Researcher: The only methionine in our target, an LGFP repeat-containing protein from Arthrobacter, sits on a strand at the site of interest. The chain shown may be just one domain of that protein.

Target: QISKNGLVREAYRKSGFETGPLGFPTSNEIFIRGGTYQNFQNGAILWSQATGAQVSLSGPIRTAYQSQGFETGILGFPTSGEVAIPGGKYQNFQNGAILWSQATGAQISKNGPIREAYRKSGFETGPLGFPTSNETVVGSDLVQQFQGGQIKMTSSGGTSVSYR

Starting minibinder: DEEAEEQQEKYNAVYLNFAEHYAAKGEASFLISYANQLARRLSPKTKKRLHRILKDTQAKGTFDPAVQAEIAEIIEEVEEALEEEQ

Backbone model:
Amino acid sequence: QISKNGLVREAYRKSGFETGPLGFPTSNEIFIRGGTYQNFQNGAILWSQATGAQVSLSGPIRTAYQSQGFETGILGFPTSGEVAIPGGKYQNFQNGAILWSQATGAQISKNGPIREAYRKSGFETGPLGFPTSNETVVGSDLVQQFQGGQIKMTSSGGTSVSYR
Amino acid sequence: DEEAEEQQEKYNAVYLNFAEHYAAKGEASFLISYANQLARRLSPKTKKRLHRILKDTQAKGTFDPAVQAEIAEIIEEVEEALEEEQ
């Protein structure tokens, strides 16, 4: 078998090995359904056939990722490393993203009707800005709060955007 | 912990309501994505509900062949997961 270690090790090399942000490995590569991962002092590298090897660096985004069950949760495997942007950063996953800013903390934008409405408004660069909450249940609705307003998904299946 | 699991179950139940609604309108991507990621982690009750939604969606036969194949594949995964709980 072609070792998946090669792709994880290549990502580790590109991050700078032990002198880079991940530090020293703290586990061997661990094989799981759909992929592998390896733990480091300051994060992990996760690999799947669909996503390649991606770095999950310790910090607020990884903490939010952990709250969802890492790769076994709804977000799946990361599809990018952390991406710096004006005012914050985000990381993409198979089924969503996690966005972080100093003002808002890390918040999860899962694939679904709310995220589609968020995309149509321009994501974080549009009038809503960064999310300020995860999706929450309010009655029979799902609601997500943003710096510039909110998006609600109602029981009828539609979404409504309310601006501040 | 037990409180966190309970809140996740509540969220899952509400999300499945919406995924089912969208699938009935011809948009199965939310149902497919959710099932692919969570089928093995859902409670037995919710997993059985997901299975029923998937079977009903498959039976309508209203999707492109590629989407129908994805639904069929997910059904097999869910049935395998249900059997493993025996």
């Amino acid at each position: 078998q072609i070792s998946k270690n090669g792709l994880v090790r290549e990502a580790y090399r590109k991050s700078g090995f032990e002198t880079g942000p991940l530090g020293f490995p703290t586990s061997n590569e661990i094989f799981i359904r759909g992929g592998t991962y390896q733990n480091f002092q300051n994060g992990a590298i996760l690999w799947s056939q669909a996503t390649g090897a991606q770095v999950s660096l310790s910090g607020p985004i990884r903490t939010a990722y952990q709250s969802q069950g890492f790769e076994t949760g709804i977000l799946g495997f990361p599809t990018s490393g952390e991406v710096a942007i004006p005012g914050g950063k985000y990381q993409n996953f198979q089924n969503g993203a996690i966005l972080w800013s100093q003002a808002t903390g890390a918040q999860i934008s899962k694939n679904g009707p709310i995220r589609e409405a968020y995309r149509k408004s321009g994501f974080e660069t549009g009038p809503l800005g960064f999310p300020t909450s995860n999706e929450t249940v309010v009655g029979s609705d799902l609601v997500q709060q943003f710096q510039g307003g909110q998006i609600k998904m109602t029981s009828s299946g539609g979404t409504s955007v309310s601006y501040r | 912990d037990e409180e966190a699991e309970e809140q996740q179950e509540k969220y899952n139940a509400v999300y499945l309501n919406f995924a089912e609604h969208y699938a009935a309108k011809g948009e199965a991507s939310f149902l497919i994505s959710y099932a692919n990621q969570l089928a093995r982690r859902l409670s037995p009750k919710t997993k059985k509900r997901l299975h029923r939604i998937l079977k009903d969606t498959q039976a309508k036969g209203t999707f492109d062949p590629a989407v129908q194949a994805e639904i069929a594949e997910i059904i097999e995964e869910v049935e395998e997961a249900l059997e493993e709980e025996q």

Modeller: Every structure and outcome here is a computed prediction, unchecked by experiment. Each candidate makes replacements in the binder and is compared with the parent, the best design so far.

Researcher: The starting design has no reliable pose, so its contacts are unknown. What do Y11N in helix 1 and F30W and L38I in helix 2 do to binding?

Modeller: They weaken predicted binding, so the parent stays. There is still no reliable pose to explain why.

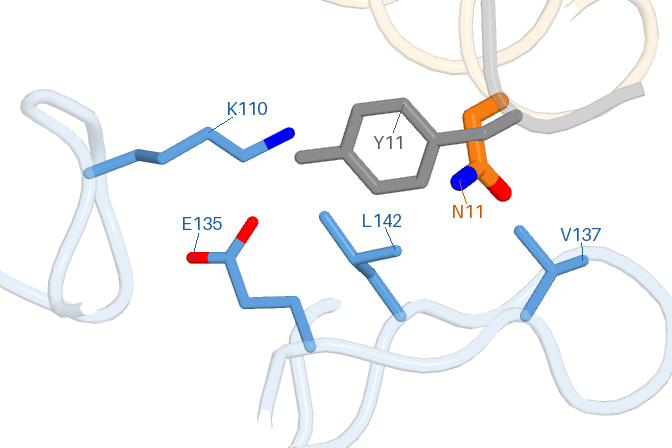
Y11N near target K110, E135, V137 and L142, with the old side chain gray, the new one orange and target residues blue. Each close-up shows one of several predicted models, with close polar atoms joined by dashes; only those that persist from model to model count as bonds in the text.

Researcher: Do Y11M, F18Q, Q37Y and R40Y, on the same unplaced helices, push affinity up or down?

Modeller: Down, by prediction, and they are dropped. This candidate also finds no settled position, leaving the cause open.

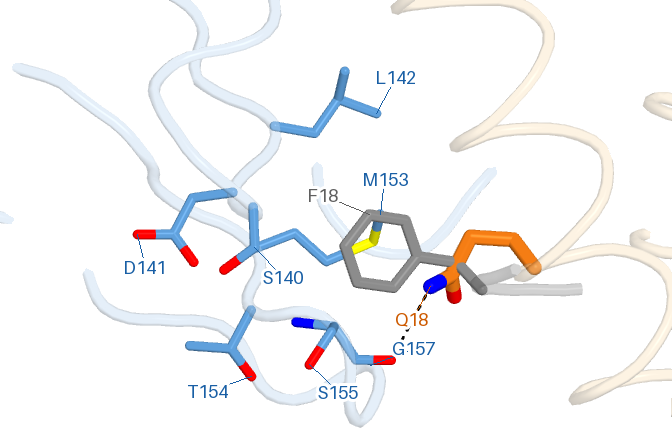
F18Q near target L142, M153, S155 and G157.

Researcher: Again without known contacts, should V14F and N17S in helix 1, with Y34Q in helix 2, be considered a downgrade?

Modeller: No, a predicted upgrade, and the new parent. A pose emerges with binder F14 against target D141, L142, M153, T154 and S155. Binder S17 grazes target S155, while Q34 has no steady partner. The larger hydrophobic side chain at 14 may anchor the helix, though none of these replacements is isolated.

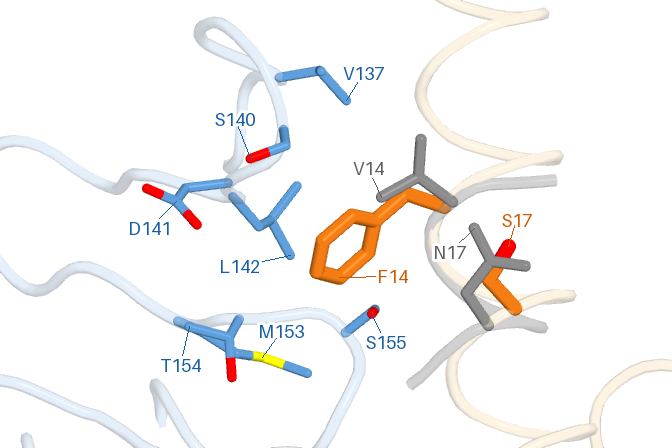
V14F and N17S near target D141, L142, M153 and S155.

Researcher: Binder Y15 rests on target K110 and L142 and hydrogen-bonds to E135. Binder F18 lies against target P113, M153, S155 and G157. Are Y15L and F18G a help, a hindrance or neither?

Modeller: A large predicted hindrance, so neither is kept. The pose becomes uncertain. Leucine cannot make that hydrogen bond, and glycine both removes packing and tends to destabilize helices, so either could be responsible.

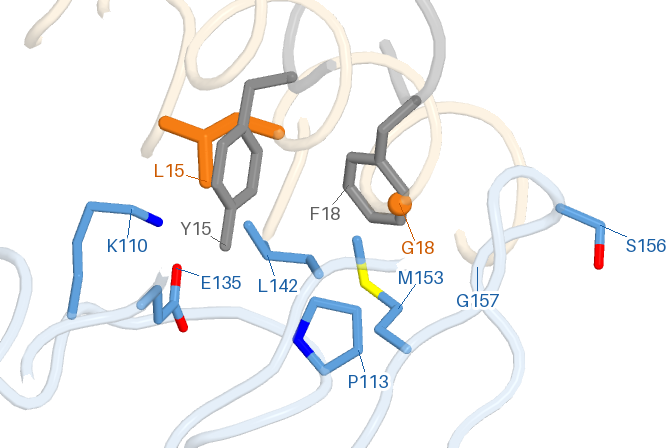
Y15L and F18G near target K110, P113, E135 and M153.

Researcher: Binder F14 and F18 flank target M153, and binder H21 touches target S156. What is the expected outcome of F14I, F18V and H21K?

Modeller: Probably improved binding, and this becomes the parent. Binder I14 meets target V137, S140, D141 and L142, V18 keeps M153, S155 and G157, and K21 keeps S156. Binder Y22 leaves target S156, but helix 2 gains contacts: F30 with target G112, Q37 with N95, and Q34 through a hydrogen bond to K110. Smaller side chains may let both helices settle against the surface.

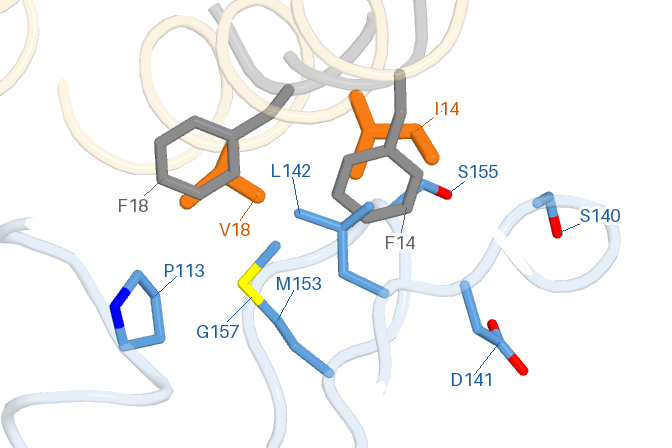
F14I and F18V near target S140, D141, L142 and M153.

Researcher: Binder Q7 grazes target V137, F30 sits on target G112, and loop residue R41 on target G73. What follows from Q7I, F30T and R41H?

Modeller: Decline, as modelled, so the parent stands. Binder I7 still only grazes target V137, T30 just brushes P113, and H41 hydrogen-bonds to the backbone of T72. Glycine leaves backbone exposed for a flat ring to cover, so losing phenylalanine may outweigh the new bond.

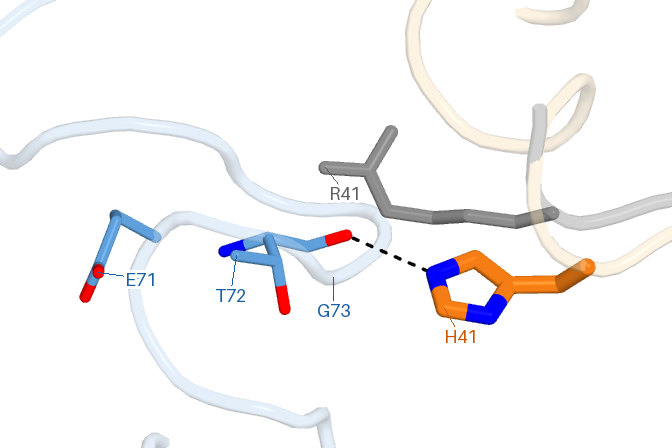
R41H near target E71, T72 and G73.

Researcher: Binder Y11 hydrogen-bonds to target E135 and lies along V137 and L142. Binder V18 touches target M153, S155 and G157, and binder R40 sits near the like-charged target R33. What do Y11F, V18I and R40W do?

Modeller: They greatly weaken predicted binding and are discarded. No dependable pose remains. Phenylalanine lacks the hydroxyl that bonds to target E135, a plausible cost, but the added bulk at 18 and 40 could matter too.

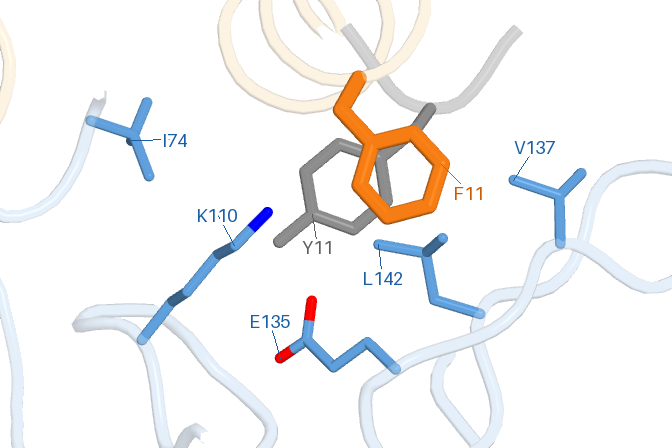
Y11F near target E135, V137 and L142.

Researcher: Take V18I, at that same spot, with Q7E, which only grazes target V137 beforehand, and A35G, at a position with no steady contact. Is affinity up or down?

Modeller: Down, in the prediction, so we keep the parent. Binder I18 meets target L142, M153, T154 and S155, while E7 and G35 hold no contact. Binder Y15 trades its hydrogen bond to target E135 for one to the N111 backbone, and Q34 loses its bond to K110. Isoleucine may nudge the binder out of place, or glycine may loosen helix 2.

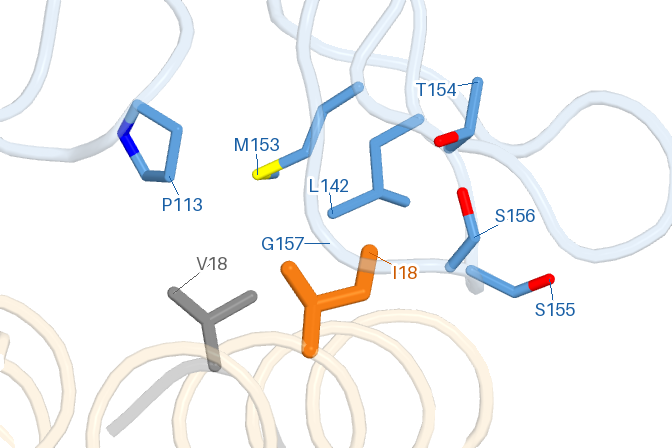
V18I near target L142, M153, T154 and S155.

Researcher: Binder K10 leans on target V137, F30 covers target G112, and S33 skims target N95. Are K10Y, F30Y and S33L a downgrade?

Modeller: Yes, a steep predicted downgrade, and none carries forward. The binder has no convincing placement. Each replacement adds bulk, so crowding is possible, but there are no contacts to confirm it.

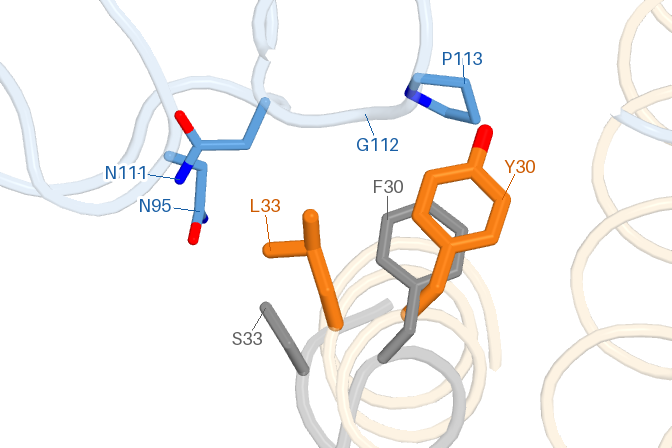
F30Y and S33L near target N95, G112 and P113.

Researcher: Binder K10 and Y11 share target V137, with Y11 also bonded to E135. Binder Q37 touches target N95, and R40 neighbors target R33. What is your verdict on K10D, Y11E, Q37E and R40S?

Modeller: A severe hindrance to predicted binding, leaving the parent in place. The pose dissolves. Position 11 loses its ring and brings a negative charge toward target E135, so repulsion is a reasonable suspect, among several.

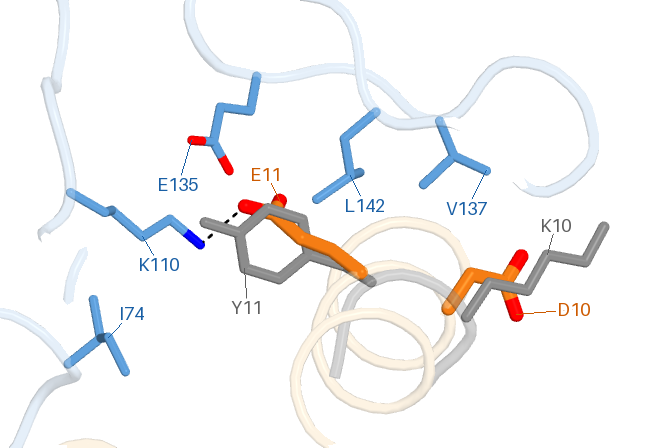
K10D and Y11E near target K110, E135 and V137.

Researcher: Binder Y15 contacts target K110 and L142 and hydrogen-bonds to E135, while binder K21 rests on target S156. What is expected of Y15W and K21N?

Modeller: Probably unchanged binding, so the parent is retained. Binder W15 keeps those partners, including the hydrogen bond, and reaches target G112 and P113. Binder N21 only brushes target S155 and S156. Tryptophan, like tyrosine, combines a ring with a hydrogen-bond donor, which may explain the tolerance.

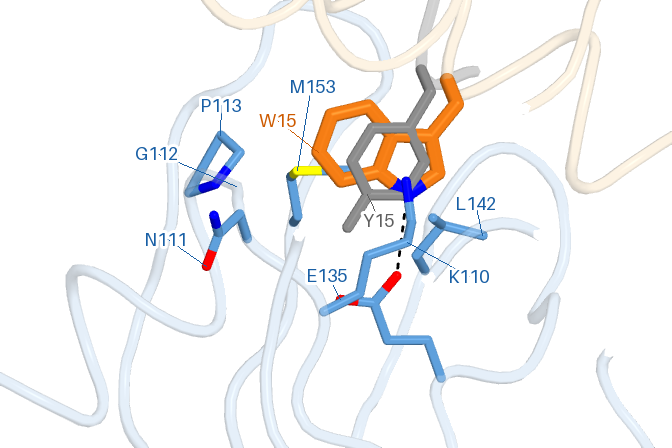
Y15W near target K110, P113, E135 and L142.

Researcher: Binder I14 lies against target V137, S140, D141 and L142, and V18 against target M153, S155 and G157. A verdict on I14A with V18L?

Modeller: Decline, and a large one by prediction, so both are dropped. No trustworthy pose survives. Alanine may leave a gap over target L142, while leucine may fit poorly where valine sat.

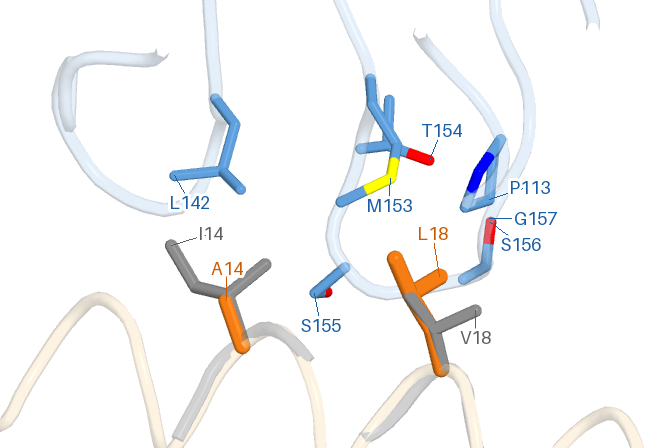
I14A and V18L, overlaid on the parent's pose, near target L142, M153 and S155.

Researcher: From those same contacts, and with binder R41 on target G73, what do I14F, V18I and R41Q do to binding?

Modeller: They sharply weaken it, according to the prediction, and are set aside. The placement is again unreliable. Phenylalanine at 14 belonged to an earlier improvement, so its fit may depend on its neighbors, or the other replacements may be at fault.

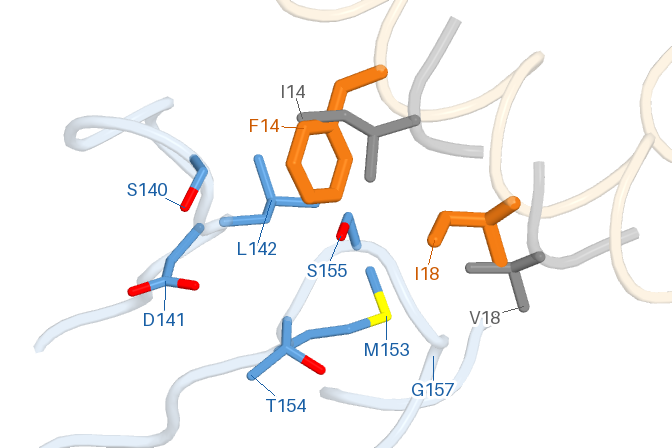
I14F and V18I near target D141, L142, M153 and S155.

Researcher: Binder R41 touches target G73, whereas binder E6, R52 and A81, in helices 1, 3 and 4, have no steady target contact. Do E6D, R41K, R52E and A81Q move affinity up or down?

Modeller: Up, as computed, giving a new parent. Binder K41 only skims target T72 and G73, and the others stay off the interface. The contacts do not explain this gain.

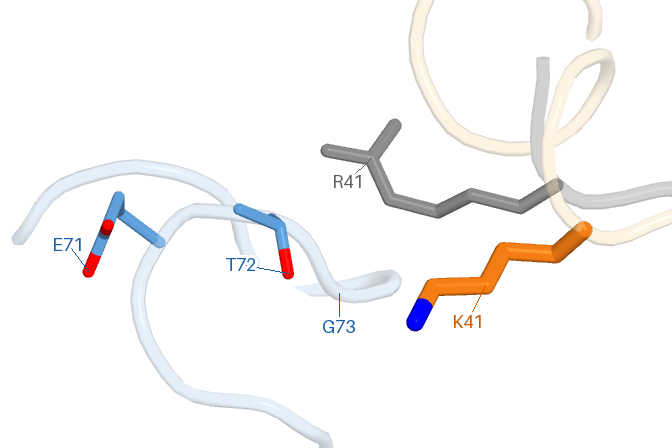
R41K near target E71, T72 and G73.

Researcher: Binder Y22 lightly touches target P113 and G157, and binder loop residue L42 has no regular partner. Should Y22A with L42K count as a downgrade?

Modeller: No, a predicted upgrade, and it becomes the parent. Neither new side chain holds a contact, but the pose shifts. Binder S17 now hydrogen-bonds to the backbone of target S155, Q34 to that of N111, and Q37 to K110. Binder L38 leaves target I74, V18 leaves P113, and R40 moves clear of target R33. The benefit seems indirect, perhaps from removing bulk at the rim.

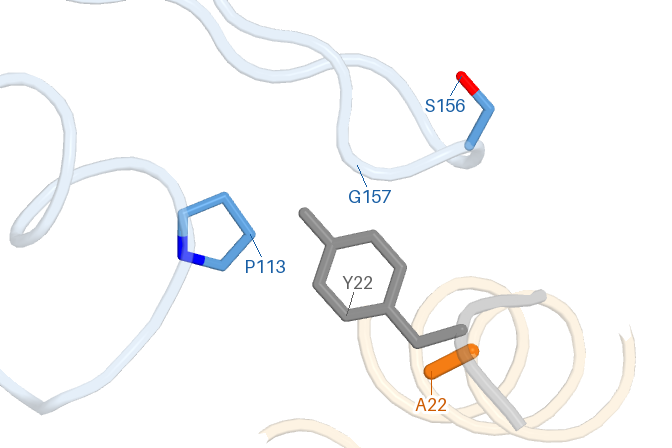
Y22A near target P113, S156 and G157.

Researcher: Binder I14 now meets target S140, D141, L142 and S155. Binder Y15 bonds to target E135 amid K110, L142 and M153. Binder R40 lies on target G73 and I74, hydrogen-bonding to the backbone of E71 and G73. Do I14V, Y15W and R40H help or hinder?

Modeller: They hinder predicted binding greatly, and the parent stays. Binder V14 retains only target L142 and S155, W15 still bonds to E135, and H40 loses hold of the target loop. Binder Q34 and Q37 lose their hydrogen bonds to target N111 and K110, respectively. Since tryptophan was tolerated earlier, the shorter side chains at 14 and 40 are likelier causes, though the pose has changed since then.

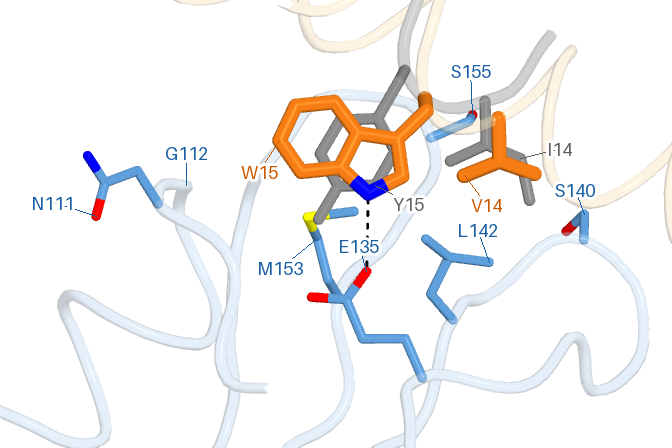
I14V and Y15W near target E135, S140, L142 and S155.

Researcher: Binder K10 rests on target V137. Binder Q37 touches target N95 and hydrogen-bonds to K110 and the N111 backbone. What is the expected outcome of K10E and Q37A?

Modeller: Probably much diminished binding, so neither is kept. Binder E10 still reaches target V137, but A37 merely brushes I74 and K110. Losing glutamine's hydrogen bonds is the likely cost, although a negative charge near the acidic target strands may contribute.

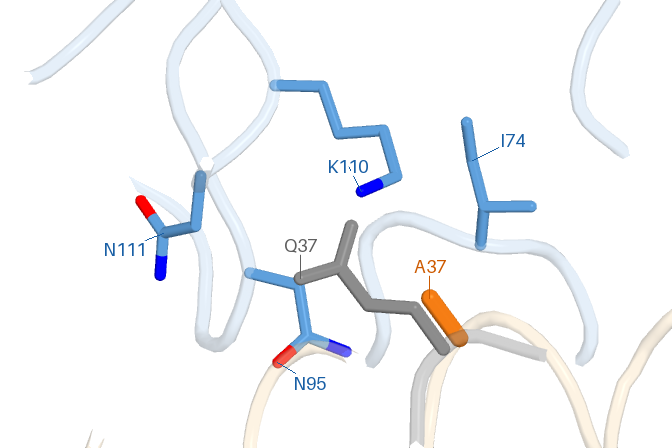
Q37A near target I74, N95, K110 and N111.

Researcher: Which design is best overall?

Modeller: The candidate that introduced Y22A and L42K. It is predicted to bind far better than the start, with a confidently modelled interface. It also carries E6D, V14I, N17S, F18V, H21K, Y34Q, R41K, R52E and A81Q.

Final sequence: DEEAEDQQEKYNAIYLSVAEKAAAKGEASFLISQANQLARKKSPKTKKRLHEILKDTQAKGTFDPAVQAEIAEIIEEVEEQLEEEQ

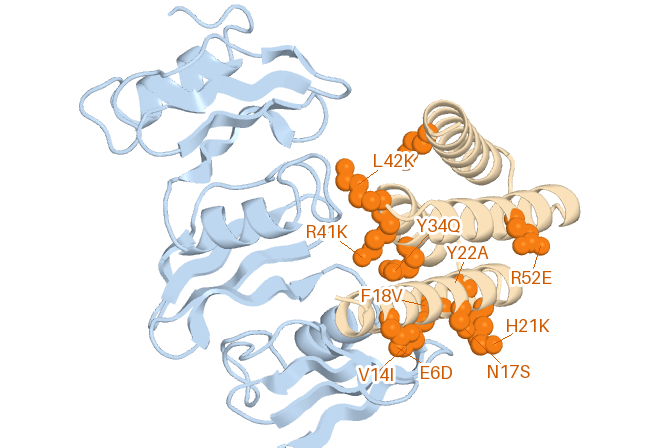
The final complex, with the target pale blue, the binder pale orange and side chains that differ from the start as orange spheres.

Researcher: What does this target want from a binder?

Modeller: On binder helix 1, the predictions favor aromatic hydrogen-bond donors at 11 and 15, facing target E135 and L142. Tyrosine serves at both, and tryptophan can be tolerated at 15. They favor compact, branched hydrophobic side chains nearby: isoleucine at 14 on target L142 and valine at 18 on target M153. Serine at 17 bonds to the target S155 backbone, with lysines at 10 and 21 along the edges.

On helix 2, they favor phenylalanine at 30 over target G112 and P113, glutamines at 34 and 37 bonding to target K110 and N111, and arginine at 40 reaching the backbone of target E71 and G73.

Replacements always came in groups, so individual blame is tentative. Still, the predictions argue against acidic residues at 10 and 11, shrinking isoleucine 14, swapping valine 18 for isoleucine or leucine, and removing the hydrogen-bonding groups at 11, 15, 37 and 40.